The target is a STAS domain-containing protein from Oscillospiraceae.

Target sequence: MINVELDSKKKAVKVTASGMLKADEVNSYLNELQEIVKKIDPSQYALIIDAREQKAIAPDALPCLEKALKLYTEIPFAKRFSVVLESAVAMQQVKRVGKDEVDQFIMVTSVEEVYKNL

Starting nanobody, numbered sequentially along the chain: DVQLVESGGGLVQPGGSLRLSCAYSGSTYLIALLDWYRQAPGKERELVAGIKTDLLTGADSTNYADSVKGRFTISRDSAKNTVYLQMNSLKPEDTAVYYCNAFKLLFLGGRNYWGQGTQVTVSS

Structure prediction before any mutation:
């Protein structure tokens, strides 16, 4: 499941992912994100991605994940945050697996930490 | 969701060899990294060797810490869901608890899973 919330008060677009993600869920989410972005000036907004409760990705969703990463960096958000479960090891593992797009994200361990850095 | 069990640790003389095994099971789909870490007393856990799998192509690549290059070899048998660490020319400095780790790719990031560890002691 993927949920997208626009918080105009805090100037944030919050994406929450949980459980198993399938290709059609990711594609539907990308369309919803682009519609939300049309309603705002993304240069005034932070992107927050919280996937701490995600358990798995279906194999057919991998190409959609690559599309999502490119979209996150192409939309000119003021800042990009990724909320992660674990500290130094997990952050290094993400960088070993991820592409250049991951380098544009600030890694934090809680949503509260995001709001302190806005 | 992923279970890892290490084996093959023990006591060995300097210059000796050991082969560690890590059996992984459970939900093993989309494992992008299979790593060996080690931790000596009073030190932080450090990456020793790893296998990175490109999940789109299936291609593997390996990397090693400088301190073990030429002495240790990481490999895997995908049919048995097992990762190996062949450790040759062992030194007292290699004494540590060795941990197997699996990293599953998720939406933006991932989740790692740890084994309980196996002790390797290199002593004359």
């Amino acid at each position: 499941m993927i949920n997208v919330e626009l918080d105009s008060k805090k100037k944030a677009v919050k994406v929450t992912a949980s459980g198993m993600l399938k290709a059609d869920e990711v594609n539907s989410y990308l369309n919803e994100l682009q519609e939300i972005v049309k309603k705002i000036d993304p240069s005034q907004y932070a992107l927050i991605i919280d996937a701490r409760e995600q358990k798995a990705i279906a194999p057919d969703a991998l190409p959609c994940l690559e599309k999502a990463l490119k979209l996150y960096t192409e939309i000119p958000f003021a800042k990009r945050f990724s909320v992660v479960l674990e500290s130094a090891v997990a952050m290094q593992q993400v960088k070993r697996v991820g592409k250049d797009e991951v380098d544009q994200f600030i890694m934090v361990t809680s949503v509260e930490e995001v709001y302190k850095n806005l | 969701d992923v279970q890892l069990v290490e084996s093959g640790g023990g006591l060995v003389q300097p210059g000796g060899s050991l082969r560690l095994s890590c059996a992984y099971s459970g939900s093993t789909y989309l494992i992008a990294l299979l790593d060996w870490y080690r931790q000596a007393p009073g030190k932080e856990r450090e990456l020793v060797a790893g296998i990175k799998t490109d999940l789109l192509t299936g291609a593997d690549s390996t990397n090693y810490a400088d301190s073990v290059k030429g002495r240790f070899t990481i490999s895997r048998d995908s049919a048995k869901n097992t990762v190996y660490l062949q450790m040759n020319s062992l030194k007292p400095e290699d004494t540590a608890v060795y941990y197997c780790n699996a990293f599953k790719l998720l939406f933006l990031g991932g989740r790692n899973y740890w084994g309980q560890g196996t002790q390797v002691t290199v002593s004359s």

All structures and binding effects here were computed rather than measured, and may be mistaken.

The first candidate was Asp35Tyr, in the binder's CDR1, where the aspartate formed a salt bridge with target Arg96. Predicted affinity fell, and the starting design remained the baseline. The complex could not be modelled reliably, perhaps because bulky, neutral tyrosine cannot balance the arginine's charge.

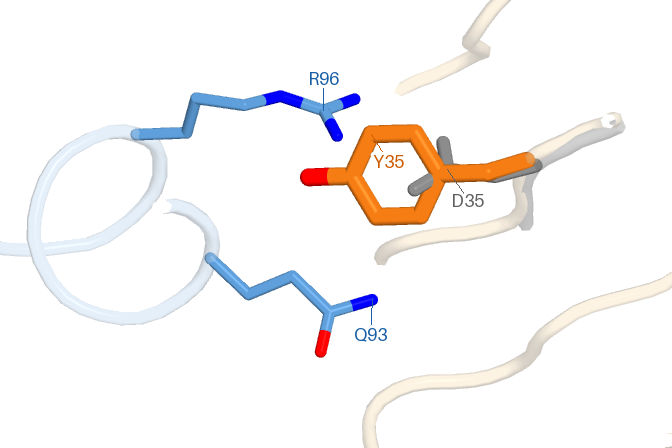
Asp35Tyr laid onto the earlier pose, with the old side chain gray, the new one orange, and target Gln93 and Arg96 blue. These views use one predicted model apiece and draw its polar contacts as dashes; the discussion ignores those that don't recur across predictions.

Gly110Leu added a side chain in CDR3, where glycine had only grazed target Val94. Predicted affinity rose, and this became the baseline. Leucine lay against target Val84, Val94 and Met107, probably covering enough hydrophobic surface to outweigh contacts lost elsewhere.

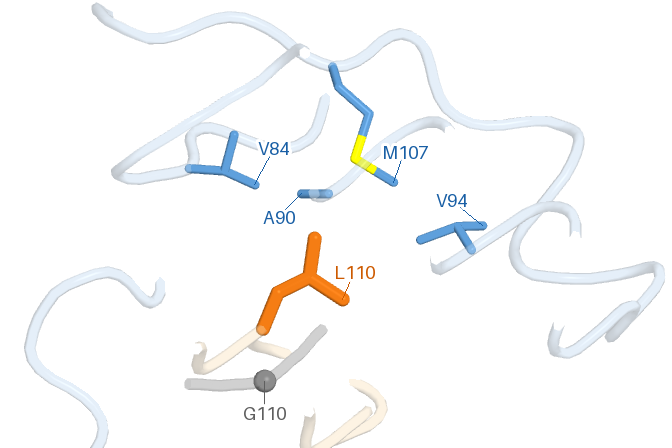
Gly110Leu with target Val84, Ala90, Val94 and Met107.

Leu33Glu changed a CDR1 residue that rested against target Gln93, Arg96 and Val97. Predicted affinity fell sharply, and no dependable binding arrangement emerged. Despite the nearby arginine, the site seems to need a nonpolar side chain, since burying a carboxylate beside valine is costly.

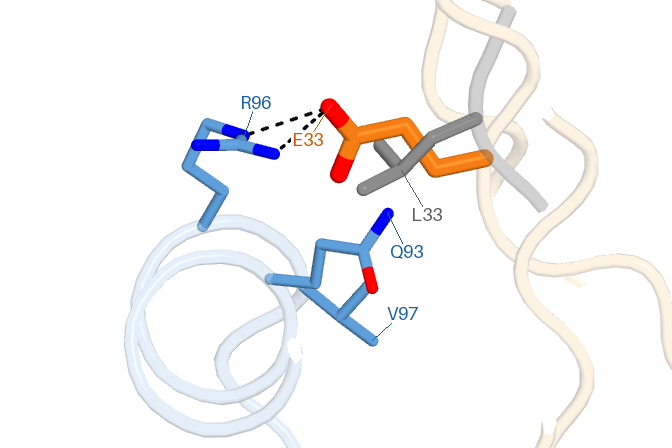
Leu33Glu with target Gln93, Arg96 and Val97.

In CDR2, Ile51Val shortened a residue that scarcely reached target Arg96. Predicted affinity held steady, and isoleucine was retained. Valine made equally marginal contact, suggesting that the missing carbon had contributed little.

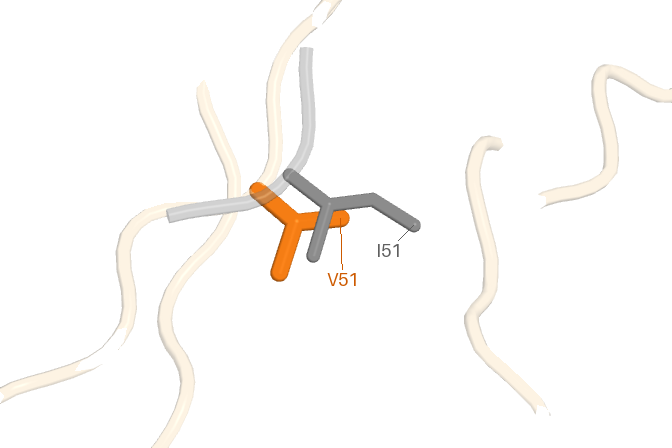
Ile51Val, with no target residue close enough to be drawn.

Tyr29Phe removed the hydroxyl from a CDR1 ring that touched target Ile57, Pro59 and Leu62. Predicted affinity was essentially unchanged, so tyrosine stayed. Phenylalanine met the same residues, implying that the hydroxyl was dispensable.

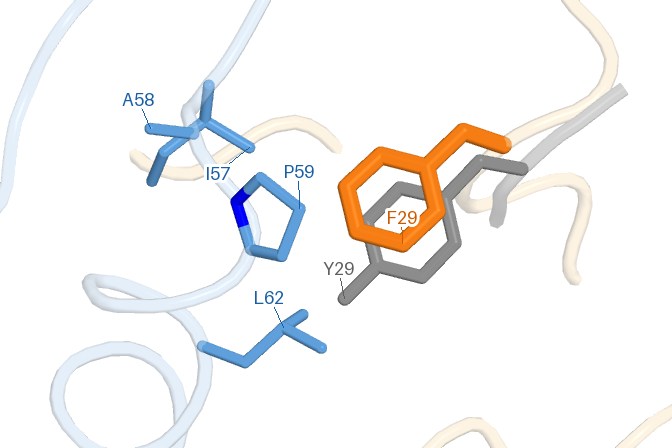
Tyr29Phe with target Ile57, Ala58, Pro59 and Leu62.

Phe107Tyr added a hydroxyl to a CDR3 ring lying among target Ile57, Leu65, Ala68, Leu69 and Tyr72. Predicted affinity rose substantially, giving a new baseline. Tyrosine settled against target Leu62, Leu65, Glu66, Leu69 and Lys99 and hydrogen-bonded to Glu66, while binder Leu106 gained contact with target Lys55. The likely advantage was a ring that kept hydrophobic neighbors while offering its polar tip to a carboxylate.

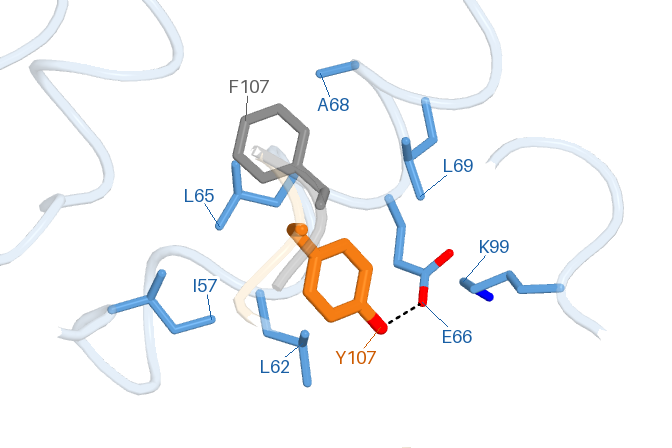
Phe107Tyr with target Ile57, Leu62, Leu65, Glu66, Leu69 and Lys99.

Asp35Pro replaced the binder's salt-bridge partner for target Arg96. Predicted affinity fell steeply, and the binder's placement became uncertain. Like tyrosine, proline lacks the negative charge, and its constrained backbone may also have disturbed the local fold.

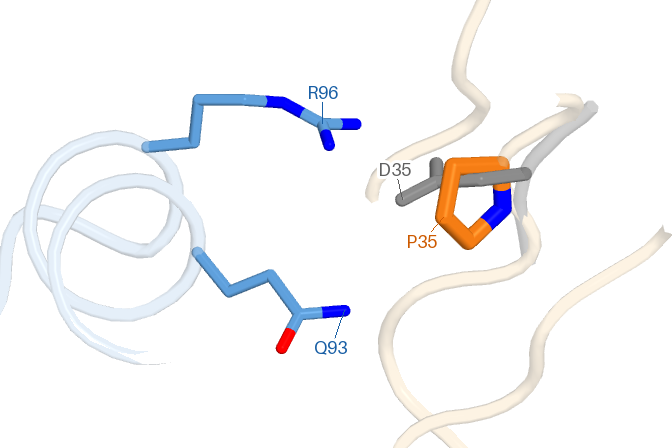
Asp35Pro laid onto the earlier pose, with target Gln93 and Arg96.

Tyr29Ile exchanged the binder ring, which in this baseline touched target Pro59, for a branched side chain. The result was a fall in predicted affinity. Isoleucine made no persistent target contact, and several CDR3 contacts shifted. Since phenylalanine had been tolerated, a flat ring probably suited the proline better than hydrophobicity alone.

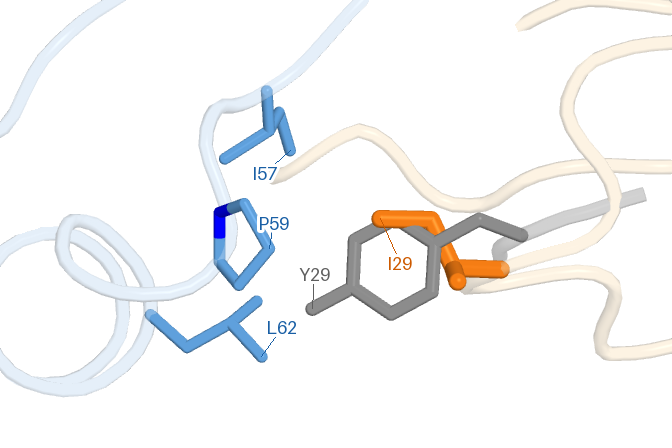
Tyr29Ile with target Ile57, Pro59 and Leu62.

Arg111Gly removed a CDR3 side chain that hydrogen-bonded to the backbone of target Arg52 and Gln54, close to the like charge of target Lys55. Predicted affinity fell. Glycine had no lasting hold on the target, so the hydrogen bonds were apparently worth more than any relief from repulsion.

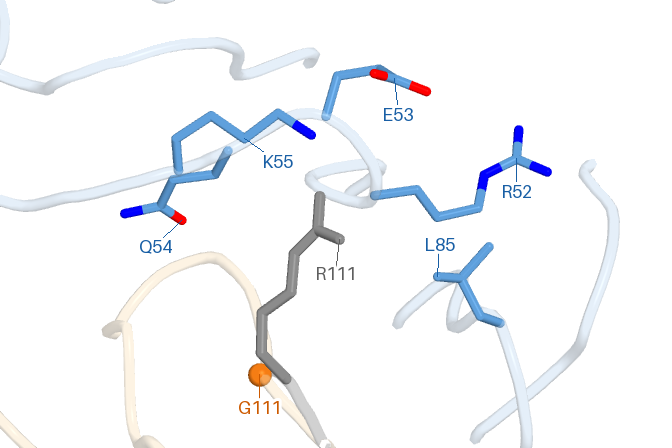
Arg111Gly with target Arg52, Glu53, Gln54, Lys55 and Leu85.

Tyr29Asp put a small acidic residue in place of the binder ring beside target Pro59. This lowered predicted affinity. Aspartate, like isoleucine, failed to maintain contact with the target, again suggesting a preference for an aromatic face.

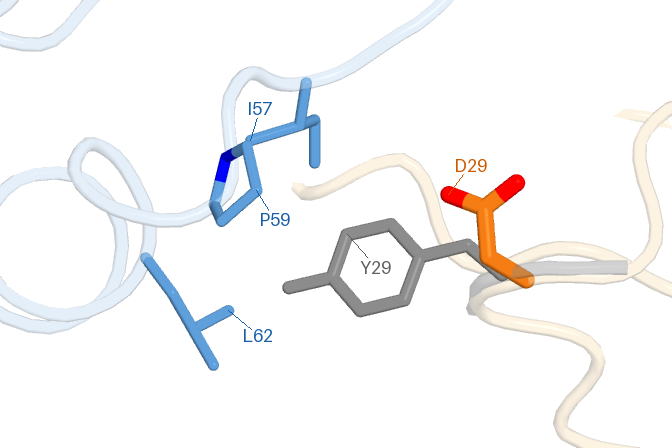
Tyr29Asp with target Ile57, Pro59 and Leu62.

Gly109Asn altered a CDR3 residue whose backbone hydrogen-bonded to target Gln54. Predicted affinity fell. Asparagine touched Gln54 and bonded to the target backbone there and at Ala51, but binder Leu106 lost its hydrogen bond to Gln54 and its contacts with Gln54 and Lys55. The added side chain may have displaced the loop at a cost exceeding its benefit.

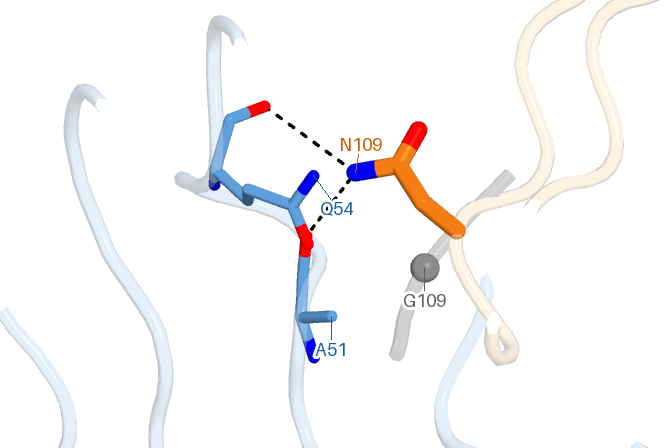
Gly109Asn with target Ala51 and Gln54.

Leu108Ile moved the branch point of a CDR3 side chain nestled among target Ile2, Ala17, Leu21, Ile49 and Tyr72. A large fall in predicted affinity followed. Isoleucine retained only Ala17 of those neighbors and added the target's own Tyr29, while binder Leu106 and Gly109 lost their backbone hydrogen bonds to target Gln54. Branching next to the backbone probably fitted the pocket poorly and shifted the loop.

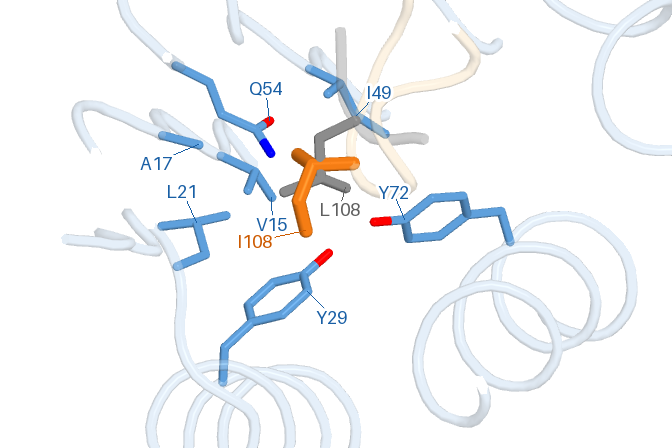
Leu108Ile with target Val15, Ala17, Leu21, Tyr29, Ile49, Gln54 and Tyr72.

Phe103Ser replaced a CDR3 ring lying against target Gln93 and Val97. Predicted affinity fell markedly, and modelling gave no trustworthy complex. Small, polar serine presumably could not cover this face of the target helix.

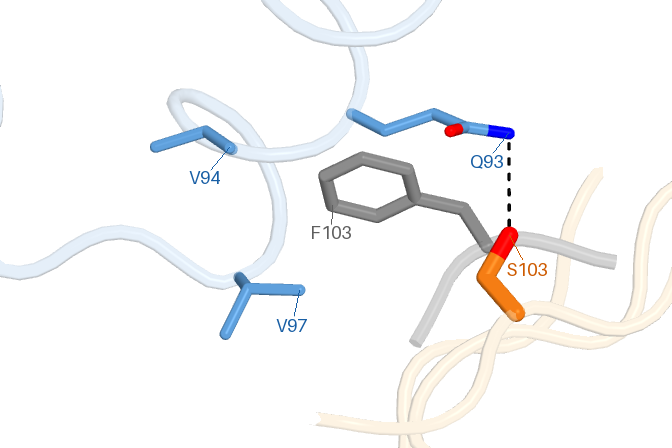
Phe103Ser with target Gln93, Val94 and Val97.

Leu33Met placed an unbranched side chain where the binder's leucine met target Gln93, Arg96 and Val97. Predicted affinity fell. Methionine touched the same residues, although binder Lys52 lost its hydrogen bond to the Val97 backbone and binder Leu106 lost contact with target Lys55. Together with the glutamate result, this suggested that both nonpolar character and leucine's compact shape mattered.

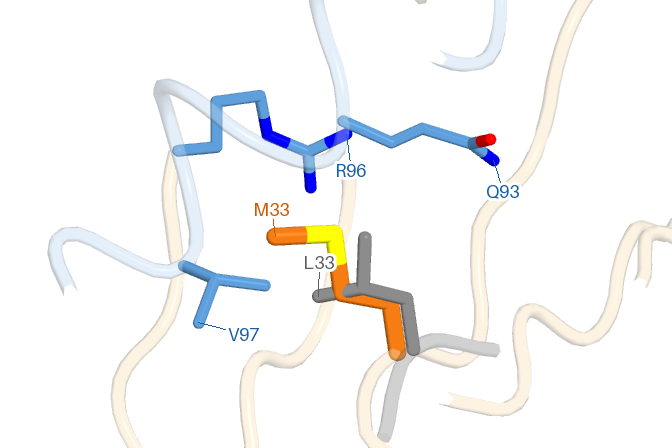
Leu33Met with target Gln93, Arg96 and Val97.

Leu105Phe enlarged a CDR3 residue that touched target Val102. Predicted affinity rose, and the candidate became the baseline. The ring kept that contact and also reached target Leu69, Val97 and Lys99, probably filling space that leucine had left open.

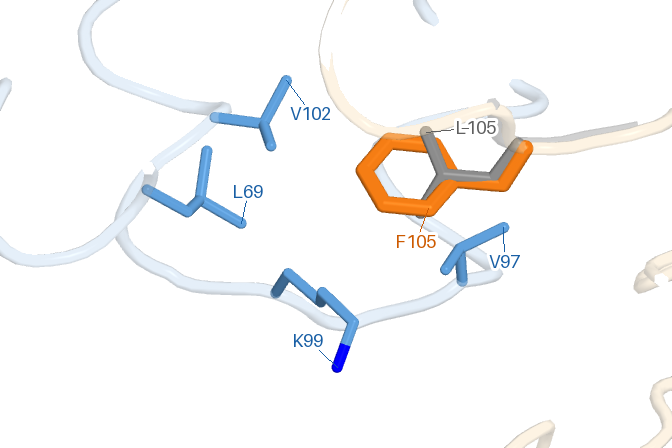
Leu105Phe with target Leu69, Val97, Lys99 and Val102.

Leu106Val shortened a CDR3 residue that leaned on target Gln54 and Lys55 and made a backbone hydrogen bond to Gln54. Predicted affinity fell a long way. Valine preserved the Gln54 interactions but no longer reached Lys55. That modest loss hardly explained the size of the effect, though branching near the backbone may have strained the loop.

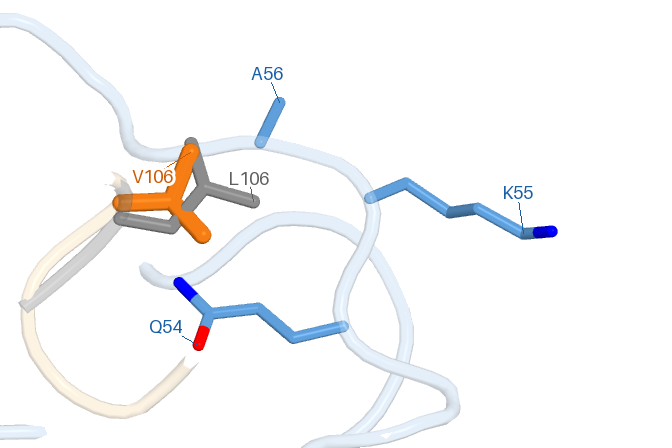
Leu106Val with target Gln54, Lys55 and Ala56.

Leu30Gly removed a CDR1 side chain that touched target Ile57. Predicted affinity rose, and the replacement joined the baseline. Glycine made no sustained contact itself, but binder Tyr29 reached Ile57, binder Leu56 met target Glu66, and binder Lys104 hydrogen-bonded to the backbone of target Lys55. Some CDR3 contacts disappeared, yet the extra room or flexibility may have let the loops settle more favorably overall.

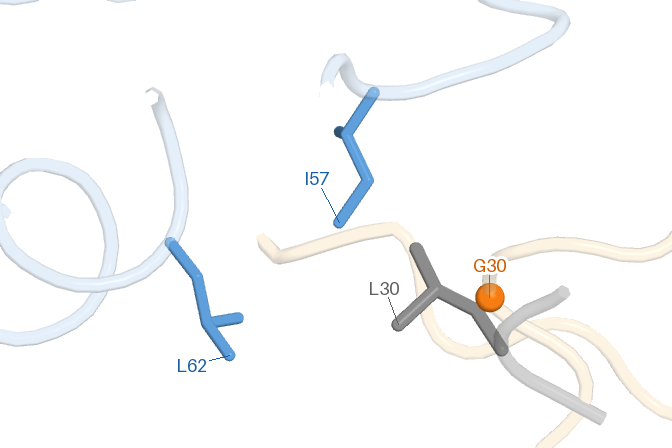
Leu30Gly with target Ile57 and Leu62.

That candidate was the best overall, combining Gly110Leu, Phe107Tyr, Leu105Phe and Leu30Gly. Its interface was modelled with confidence, and its predicted affinity was far above that of the starting design.

Final sequence: DVQLVESGGGLVQPGGSLRLSCAYSGSTYGIALLDWYRQAPGKERELVAGIKTDLLTGADSTNYADSVKGRFTISRDSAKNTVYLQMNSLKPEDTAVYYCNAFKFLYLGLRNYWGQGTQVTVSS

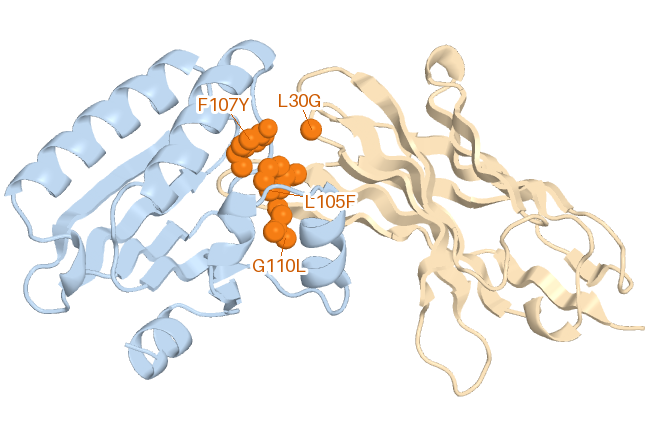
The final complex, with the target pale blue, the binder pale orange and side chains that differ from the start as orange spheres.

Against this target, the predictions favor a largely hydrophobic CDR3 with precisely shaped side chains. On the binder, that means phenylalanines at 103 and 105 around target Val97, leucine at 108 in the pocket by target Ile49, and leucine at 110 against target Val84. Tyrosine at 107 can lie among the target's helical leucines while hydrogen-bonding to Glu66. Binder Leu106, Gly109 and Arg111 secure the target loop around Gln54 through hydrogen bonds involving the backbone.

In CDR1, the predictions favor an aromatic ring at 29 beside target Pro59, glycine over leucine at 30, leucine at 33 against the helix bearing target Val97, and aspartate at 35 opposite target Arg96. They argue against losing that salt bridge, putting charge or a more flexible chain at 33, stripping the side chains from 103 or 111, and crowding 109. They also weigh heavily against branching next to the backbone at 106 or 108, where even conservative replacements were costly.